Engineer: The target is a bacterial protein with a PD(D/E)XK endonuclease domain, and the site mixes aromatic rings with charged side chains and exposed backbone. How does a nanobody cover the rings while satisfying the polar groups?

The target sequence is: MHSLNKGKMGELAVQKSLIEQGYNIYAPVVDSDQVDLVVELTSGTMKRVQIKTVTELKRGTSIEVSLTKYKNTNRIDVVAVYFLPKNIIAYYPYDNSHALSLAITTGKNNQTKNRKWFYSYDRFPEFS

The starting nanobody is: EVQLVESGGGLVQPGGSLRLSCAASGRTSSLAFIGWFRQAPGQEREFVALILLYTGITDYSDSAKGRFTISRDNAKNTVYLQMNSLKPEDTGVYFCAAEDSASTGDFYWGQGTQVTVSS

A model of the two together, with the target as the first chain:
Amino acid sequence: MHSLNKGKMGELAVQKSLIEQGYNIYAPVVDSDQVDLVVELTSGTMKRVQIKTVTELKRGTSIEVSLTKYKNTNRIDVVAVYFLPKNIIAYYPYDNSHALSLAITTGKNNQTKNRKWFYSYDRFPEFS
Amino acid sequence: EVQLVESGGGLVQPGGSLRLSCAASGRTSSLAFIGWFRQAPGQEREFVALILLYTGITDYSDSAKGRFTISRDNAKNTVYLQMNSLKPEDTGVYFCAAEDSASTGDFYWGQGTQVTVSS
Repeated sequence: MHSLNKGKMGELAVQKSLIEQGYNIYAPVVDSDQVDLVVELTSGTMKRVQIKTVTELKRGTSIEVSLTKYKNTNRIDVVAVYFLPKNIIAYYPYDNSHALSLAITTGKNNQTKNRKWFYSYDRFPEFS
Repeated sequence: EVQLVESGGGLVQPGGSLRLSCAASGRTSSLAFIGWFRQAPGQEREFVALILLYTGITDYSDSAKGRFTISRDNAKNTVYLQMNSLKPEDTGVYFCAAEDSASTGDFYWGQGTQVTVSS
């Protein structure tokens, strides 16, 4: 049962991380398929966050999430990806893509140069 | 702009130890990680270890786990790679690498320091 609540684990991990980063955060009163959390920037700007929990690597090398249902909706600003086995979070500024692939196991700089690397997205993005 | 300067490489016998240092300077507050890659002759650079600067979480390649330890001295913006139980296959040029948080660009790279493990 609790292994089936991995989405809730991701929500709690992301909330804790954002509080530790010093952000005010807000949860939706109405349960939405799109926005799991809102982050208030120091400027007062609000950013909408979708949280994805991932438990397994694709081909042993990358974290893959589908974002098709968010494409062209203008409903989210950041995808927070919680990778449960390592207890790490990536905060990806959403770029209207239908999928996100973040490399996590790499033995070569060519793989990191040609792919988005999970470790590059270690904290909530700056927006200006 | 960030500059990375490695030191501590050298010649060591199998089973020996070396401690590499990477001194980071410039706008280091924006960095997501500092890490180490290595390159043997005729091979591509391969990941060795990294430390996330915000959280302190570390990660290692399979070949480094259990033998190498990455750590940092926040007061000096310096990251260390302690390499124990060195093997001839660890021979290569070790590069310090870093990247700005949420960057899609290339890494910042140091000049490299040679590590040679031979009897």

Analyst: Initially, CDR1, CDR2 and the framework gather around the target's Trp117 and Tyr119, while CDR3 hydrogen-bonds to its Ser120 and Asp122. Every structure and outcome here is a computational prediction, not a measurement. Numbering is sequential along each chain, without an antibody scheme. Each round modifies the baseline, the best nanobody so far.

Engineer: What about Leu31→Phe, Tyr54→Arg and Asp100→Ser? Leu31's backbone bonds to target Arg123, Tyr54 lies against target Gln21 and Arg123, and Asp100 grazes target Ser120.

Analyst: Computed binding goes down sharply, and no reliable pose emerges. Arginine beside the target's Arg123 could be repelled, but the three replacements cannot be separated.

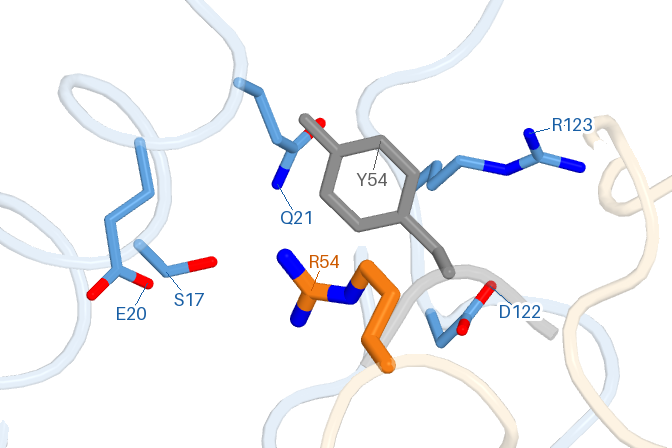
Tyr54→Arg near target Gln21 and Arg123, with the old side chain gray, the new one orange and target residues blue. In every panel, a dashed line is a polar contact in that particular model; only those that persist from model to model count as bonds in the text.

Engineer: Next are Leu52→Arg, Ala102→Gly and Thr104→Pro. Leu52 rests on target Tyr119, Ala102 pairs backbones with target Ser120 and contacts Tyr121, and Thr104 brushes that same Tyr121.

Analyst: Computed binding goes far down, with no dependable placement. Perhaps a charge is unwelcome at 52, or glycine and proline together reshape CDR3.

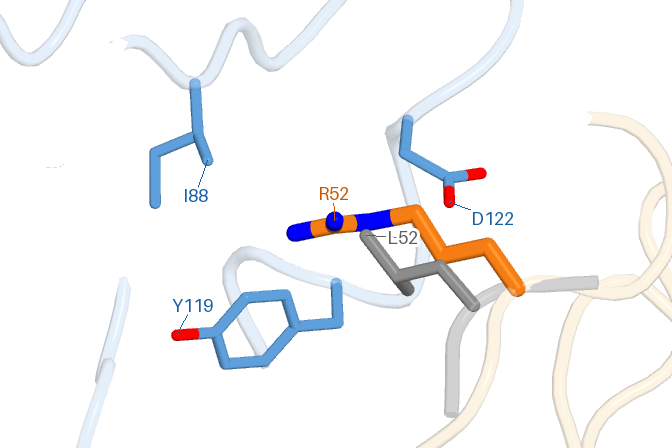
Leu52→Arg with target Ile88, Tyr119 and Asp122.

Engineer: And Ala32→Lys with Ser103→Trp? Ala32 sits against target Ser120 and Asp122; Ser103 just reaches target Ser120 and Tyr121.

Analyst: Down goes computed binding, by a lot, and the pose is uncertain. Both replacements add considerable bulk, so crowding is plausible.

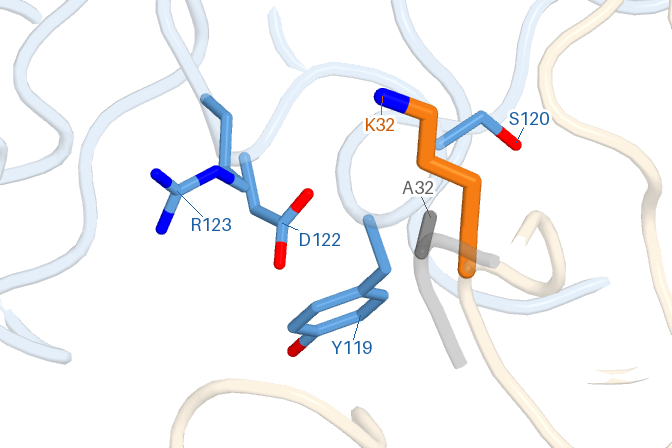
Ala32→Lys with target Tyr119, Ser120, Asp122 and Arg123.

Engineer: What does Ser29→Arg do alone? Ser29's backbone hydrogen-bonds to target Arg123.

Analyst: Computed binding goes down, without a trustworthy pose. Added positive charge near the target's Arg123 might matter, but the contacts cannot establish that.

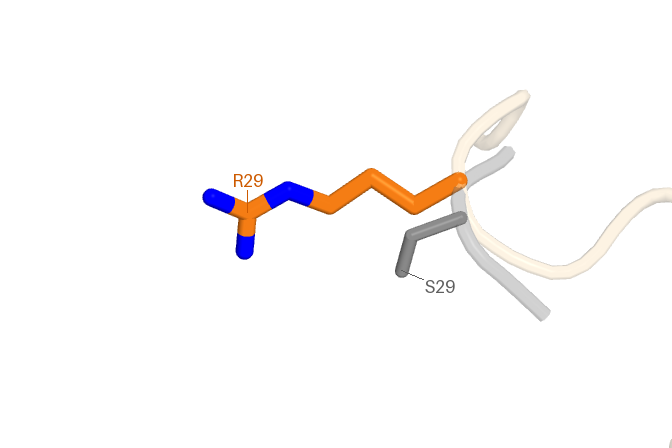
Ser29→Arg, with no target residue close enough to draw.

Engineer: Consider Glu99→Gln, Ser101→Phe and Ala102→Gly. Glu99 hydrogen-bonds to target Ser120, Ser101 bonds to target Asp122 and touches Arg123, and Ala102 meets target Ser120 and Tyr121 as before.

Analyst: Computed binding goes up, and all three enter the baseline. The pose shifts. Gln99 and Gly102 keep the Ser120 bonds, while Phe101 spreads over the target's Ser120, Tyr121, Arg123 and Pro125. CDR3 also reaches target Lys113 and Lys116, as CDR1 loses some contacts. The ring's broad coverage may help, though the credit belongs to the set.

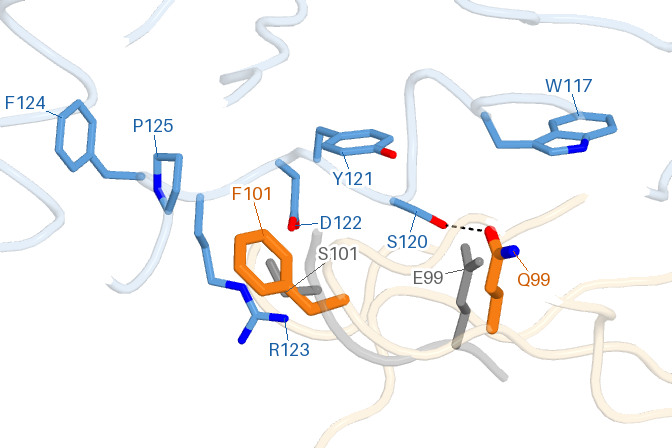
Ser101→Phe and Glu99→Gln with target Trp117, Ser120, Tyr121, Arg123 and Pro125.

Engineer: From there, how do Leu31→Gly and Gly102→Val fare? Leu31 now only skims target Arg123, and Gly102 pairs backbones with target Ser120.

Analyst: They send computed binding steeply down, leaving no convincing pose. Branched valine may hinder the close backbone approach, or glycine may loosen CDR1.

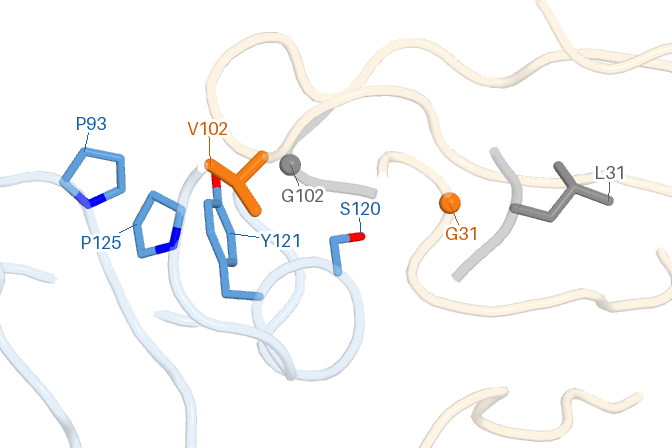
Gly102→Val and Leu31→Gly with target Pro93, Ser120, Tyr121 and Pro125.

Engineer: And Leu50→His with Gly102→Leu? Leu50 leans on target Tyr119, and Gly102 has that Ser120 bond.

Analyst: Computed binding again goes far down, with the placement unresolved. Space at 102 may be limited, although histidine also makes a hydrophobic contact more polar.

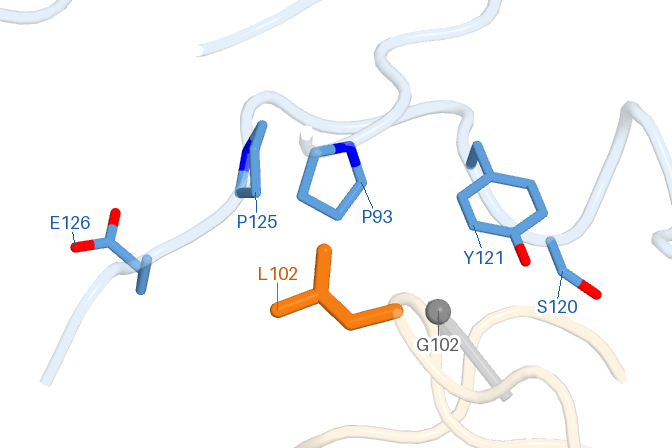
Gly102→Leu with target Pro93, Ser120, Tyr121 and Pro125.

Engineer: What if Leu50→Phe alone changes that contact with target Tyr119?

Analyst: Computed binding goes down. Phe50 still meets Tyr119, but the nanobody's Asp59 no longer packs against it. The larger ring probably disturbs a fit that leucine allows.

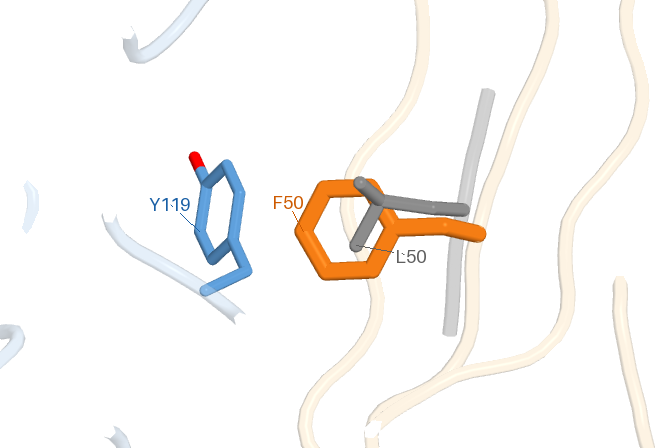
Leu50→Phe beside target Tyr119.

Engineer: Take Leu52→Asp, Tyr54→His and Ile57→Val. Leu52 contacts target Tyr119 and Asp122, Tyr54 covers target Gln21 and Arg123, and Ile57 lightly touches target Ile88.

Analyst: Computed binding goes down heavily, and no pose is credible. Aspartate could repel the target's Asp122, while the other replacements shrink the available contact surface.

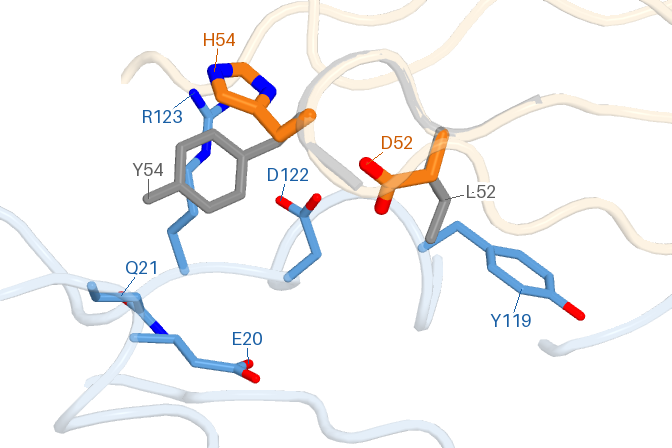
Leu52→Asp and Tyr54→His, overlaid on the baseline pose, with target Gln21, Tyr119, Asp122 and Arg123.

Engineer: What about Thr104→Tyr, where threonine rests against target Lys116?

Analyst: Computed binding holds about level, so the baseline stays. Tyr104 lies along the target's Asn114, Arg115 and Lys116 and bonds to Asn114's backbone. Those extra contacts bring no clear gain, perhaps because fixing a loop and stripping away water carry costs.

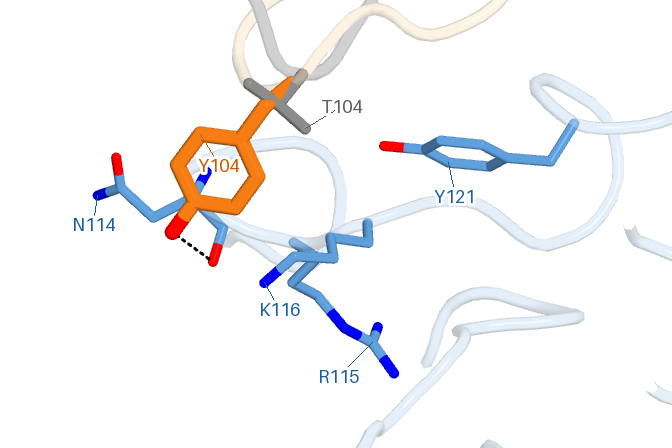
Thr104→Tyr with target Asn114, Arg115, Lys116 and Tyr121.

Engineer: Then Gly102→Thr with Phe107→His? Gly102 bonds to target Ser120, and Phe107 sits on target Thr112 and Trp117.

Analyst: With this pair, computed binding goes down. Thr102 keeps the backbone bond and adds contact with target Tyr121, and His107 retains both partners. The contacts leave the decline unexplained, though histidine offers a smaller, more polar face.

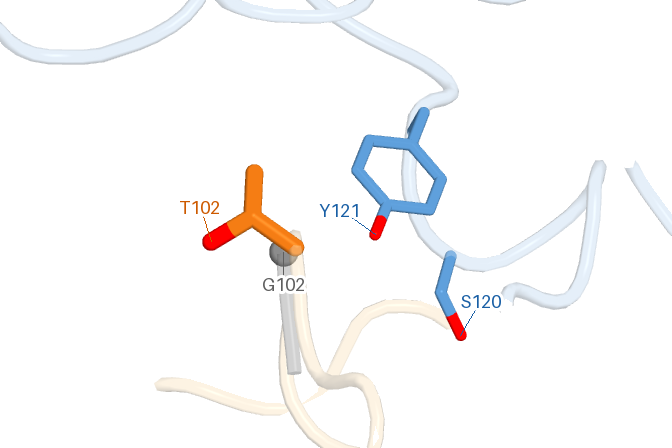
Gly102→Thr with target Ser120 and Tyr121.

Engineer: How about Phe101→Tyr? The ring currently covers target Ser120, Tyr121, Arg123 and Pro125.

Analyst: Computed binding goes up, and Tyr101 joins the baseline. It keeps most of that packing and hydrogen-bonds to the backbone of target Tyr91 and Arg123. The backbones of nanobody Ser30 and Leu31 also bond to Arg123. Since only a hydroxyl is added, this spot seems to suit a ring that can hydrogen-bond.

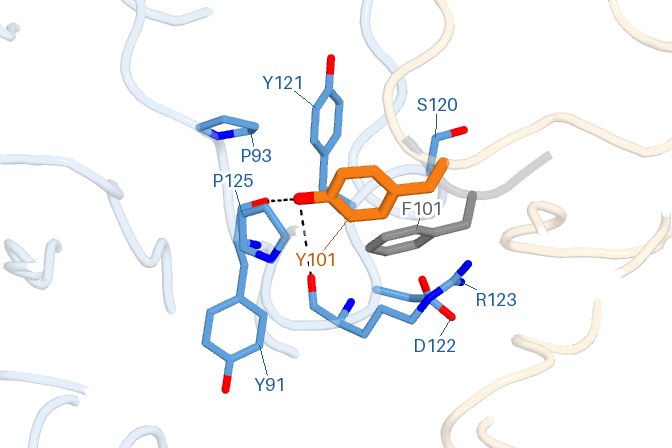
Phe101→Tyr with target Tyr91, Tyr121, Arg123 and Pro125.

Engineer: And Leu53→Gln with Tyr101→Arg? Leu53 grazes target Asp122, and Tyr101 has the contacts you just described.

Analyst: Computed binding goes down. Gln53 finds no lasting partner. Arg101 forms a salt bridge with target Asp122 but sits near the positive Arg123, and the bonds from nanobody Ser30 and Leu31 disappear. Repulsion and lost ring packing likely outweigh the bridge.

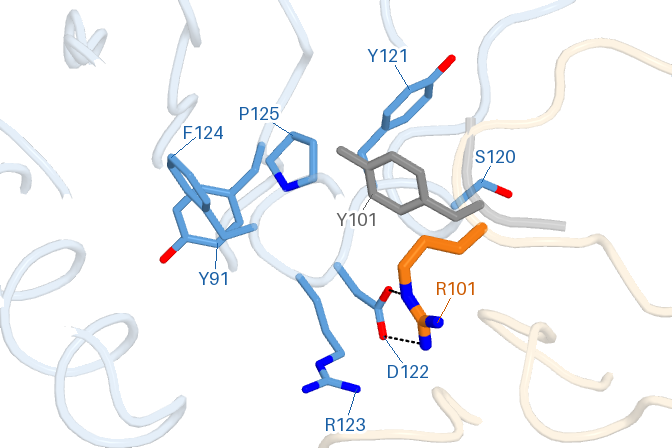
Tyr101→Arg with target Tyr121, Asp122, Arg123 and Pro125.

Engineer: Now Leu52→Ala and Thr104→Asn. Leu52 contacts target Tyr119 and Asp122; Thr104 pairs backbones with target Asn114 and lies against Arg115 and Lys116.

Analyst: Computed binding goes up substantially, and both are carried forward. Ala52 only brushes target Asp122, and Asn104 only brushes target Lys116. Elsewhere, nanobody Phe33, Phe37 and Phe47 gain contact with target Ser120, Trp117 and Thr105, respectively. The Ser30 and Leu31 bonds are lost, as is Tyr101's bond to target Tyr91. The pair may let the nanobody's aromatic face settle closer, but neither replacement can take sole credit.

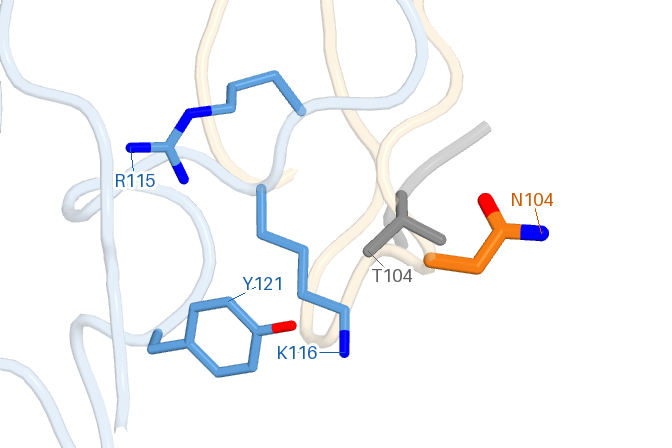
Thr104→Asn with target Arg115, Lys116 and Tyr121.

Engineer: What follows from Phe33→Tyr and Phe107→Gly? Phe33 touches target Trp117, Tyr119 and Ser120, and Phe107 covers target Thr112 and Trp117.

Analyst: Computed binding goes a long way down. Tyr33 bonds to target Gln111, and the Leu31 and Tyr101 bonds return, but Gly107 makes no stable contact. Nanobody Phe37 also leaves target Thr112 and Trp117, and Phe47 leaves Thr105. Hydrogen bonds apparently cannot repay the lost aromatic packing.

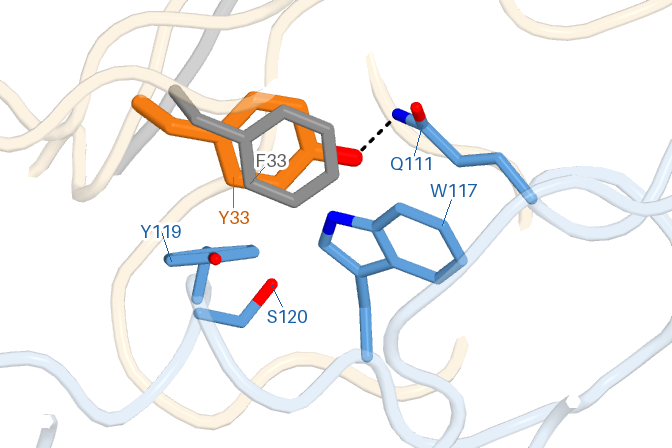
Phe33→Tyr with target Gln111, Trp117, Tyr119 and Ser120.

Engineer: And Tyr54→His, Asp100→Glu and Phe107→Asp? Tyr54 meets target Gln21 and Arg123, Asp100's backbone bonds to target Ser120, and Phe107 rests on target Thr112 and Trp117.

Analyst: Together they take computed binding far down. His54 keeps only Arg123, Glu100 loses the bond, and Asp107 merely skims target Thr112, Lys113 and Asn114. All three contacts weaken, and a carboxylate is probably poor cover for the target's Trp117.

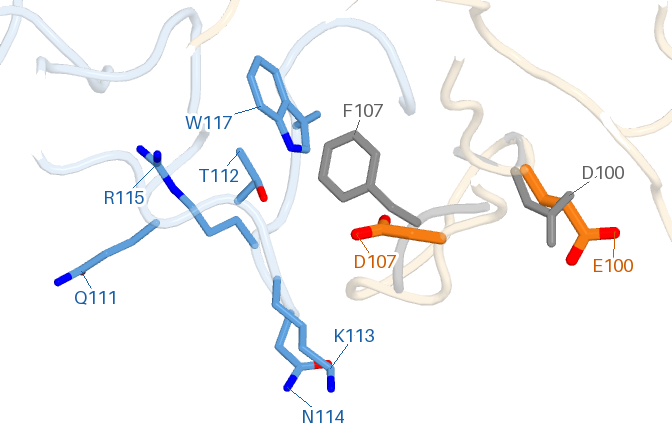
Phe107→Asp and Asp100→Glu with target Thr112, Lys113, Asn114 and Trp117.

Engineer: What about Asp106→Tyr with Phe107→Ser? Asp106 hardly reaches target Asn114, while Phe107 has those same two partners.

Analyst: Computed binding goes down. Neither new residue stays in contact, and nanobody Asp100 loses its bond to target Ser120. A ring at 106 does not appear to stand in for one at 107.

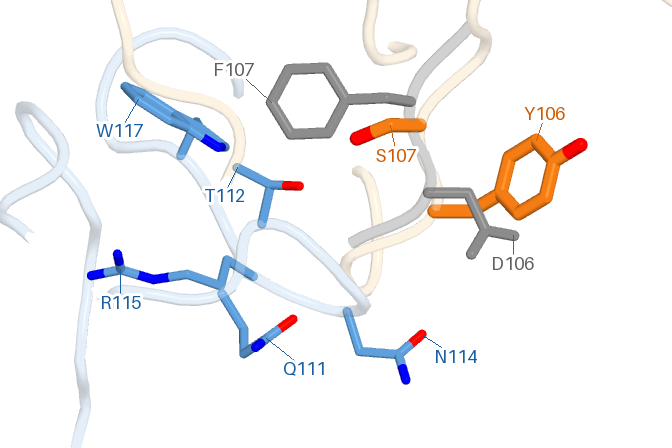
Phe107→Ser and Asp106→Tyr with target Thr112, Asn114 and Trp117.

Engineer: Consider Ala32→Leu, Gln99→Ser and Tyr101→Gln. Ala32 touches target Ser120. Gln99 bonds to that serine and to the backbone of target Arg115 and Trp117, also packing on Trp117. Tyr101 covers target Ser120, Tyr121 and Arg123, bonding to Arg123's backbone.

Analyst: Computed binding goes down markedly, with no reliable pose. Serine is probably too short to span glutamine's partners, position 101 loses its ring, and leucine may crowd the target's Ser120.

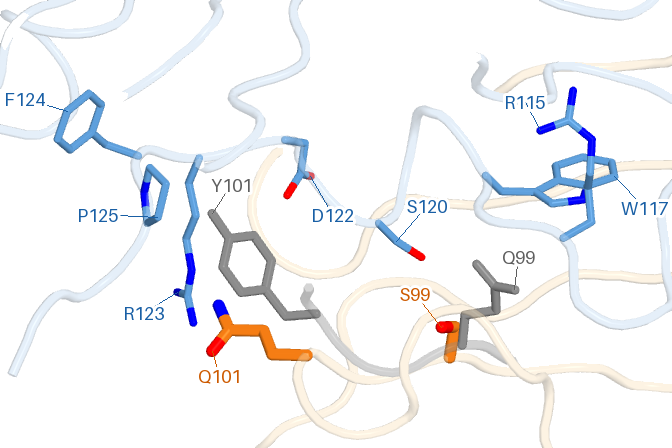
Tyr101→Gln and Gln99→Ser, overlaid on the baseline pose, with target Arg115, Trp117, Ser120 and Arg123.

Engineer: Which design comes out best overall?

Analyst: The one carrying Leu52→Ala, Glu99→Gln, Ser101→Tyr, Ala102→Gly and Thr104→Asn. Its computed binding is far above the start, and its interface is predicted with confidence.

Its sequence is: EVQLVESGGGLVQPGGSLRLSCAASGRTSSLAFIGWFRQAPGQEREFVALIALYTGITDYSDSAKGRFTISRDNAKNTVYLQMNSLKPEDTGVYFCAAQDYGSNGDFYWGQGTQVTVSS

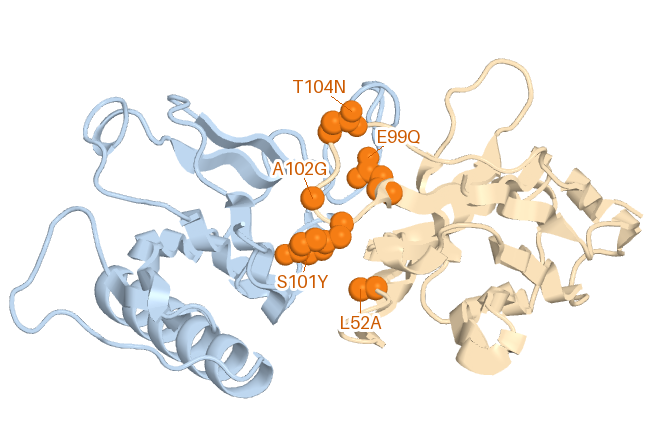
The whole final complex, with the target pale blue, the nanobody pale orange and side chains that differ from the start as orange spheres.

Engineer: So what does this target want from a binder?

Analyst: The predictions favor hydrophobic cover for the target's Trp117 and Tyr119, supplied by nanobody Phe33, Phe37, Phe47, Leu50 and Phe107. Around that core, nanobody Asp59 forms a salt bridge with target Lys86 and bonds to Tyr119, while Tyr54 lies against target Gln21 and Arg123.

In CDR3, they favor glutamine at 99 to reach the target's Ser120 and nearby backbone, tyrosine at 101 to combine packing with hydrogen bonding, and glycine at 102 for backbone pairing with Ser120. Alanine at 52 and asparagine at 104 are favored as a pair.

They disfavor phenylalanine at 50 and arginine at 29. On weaker evidence, since these replacements always come with others, they also argue against bulk at 32 or 102, charge at 52, arginine near the target's Arg123, and giving up Tyr54 or Phe107.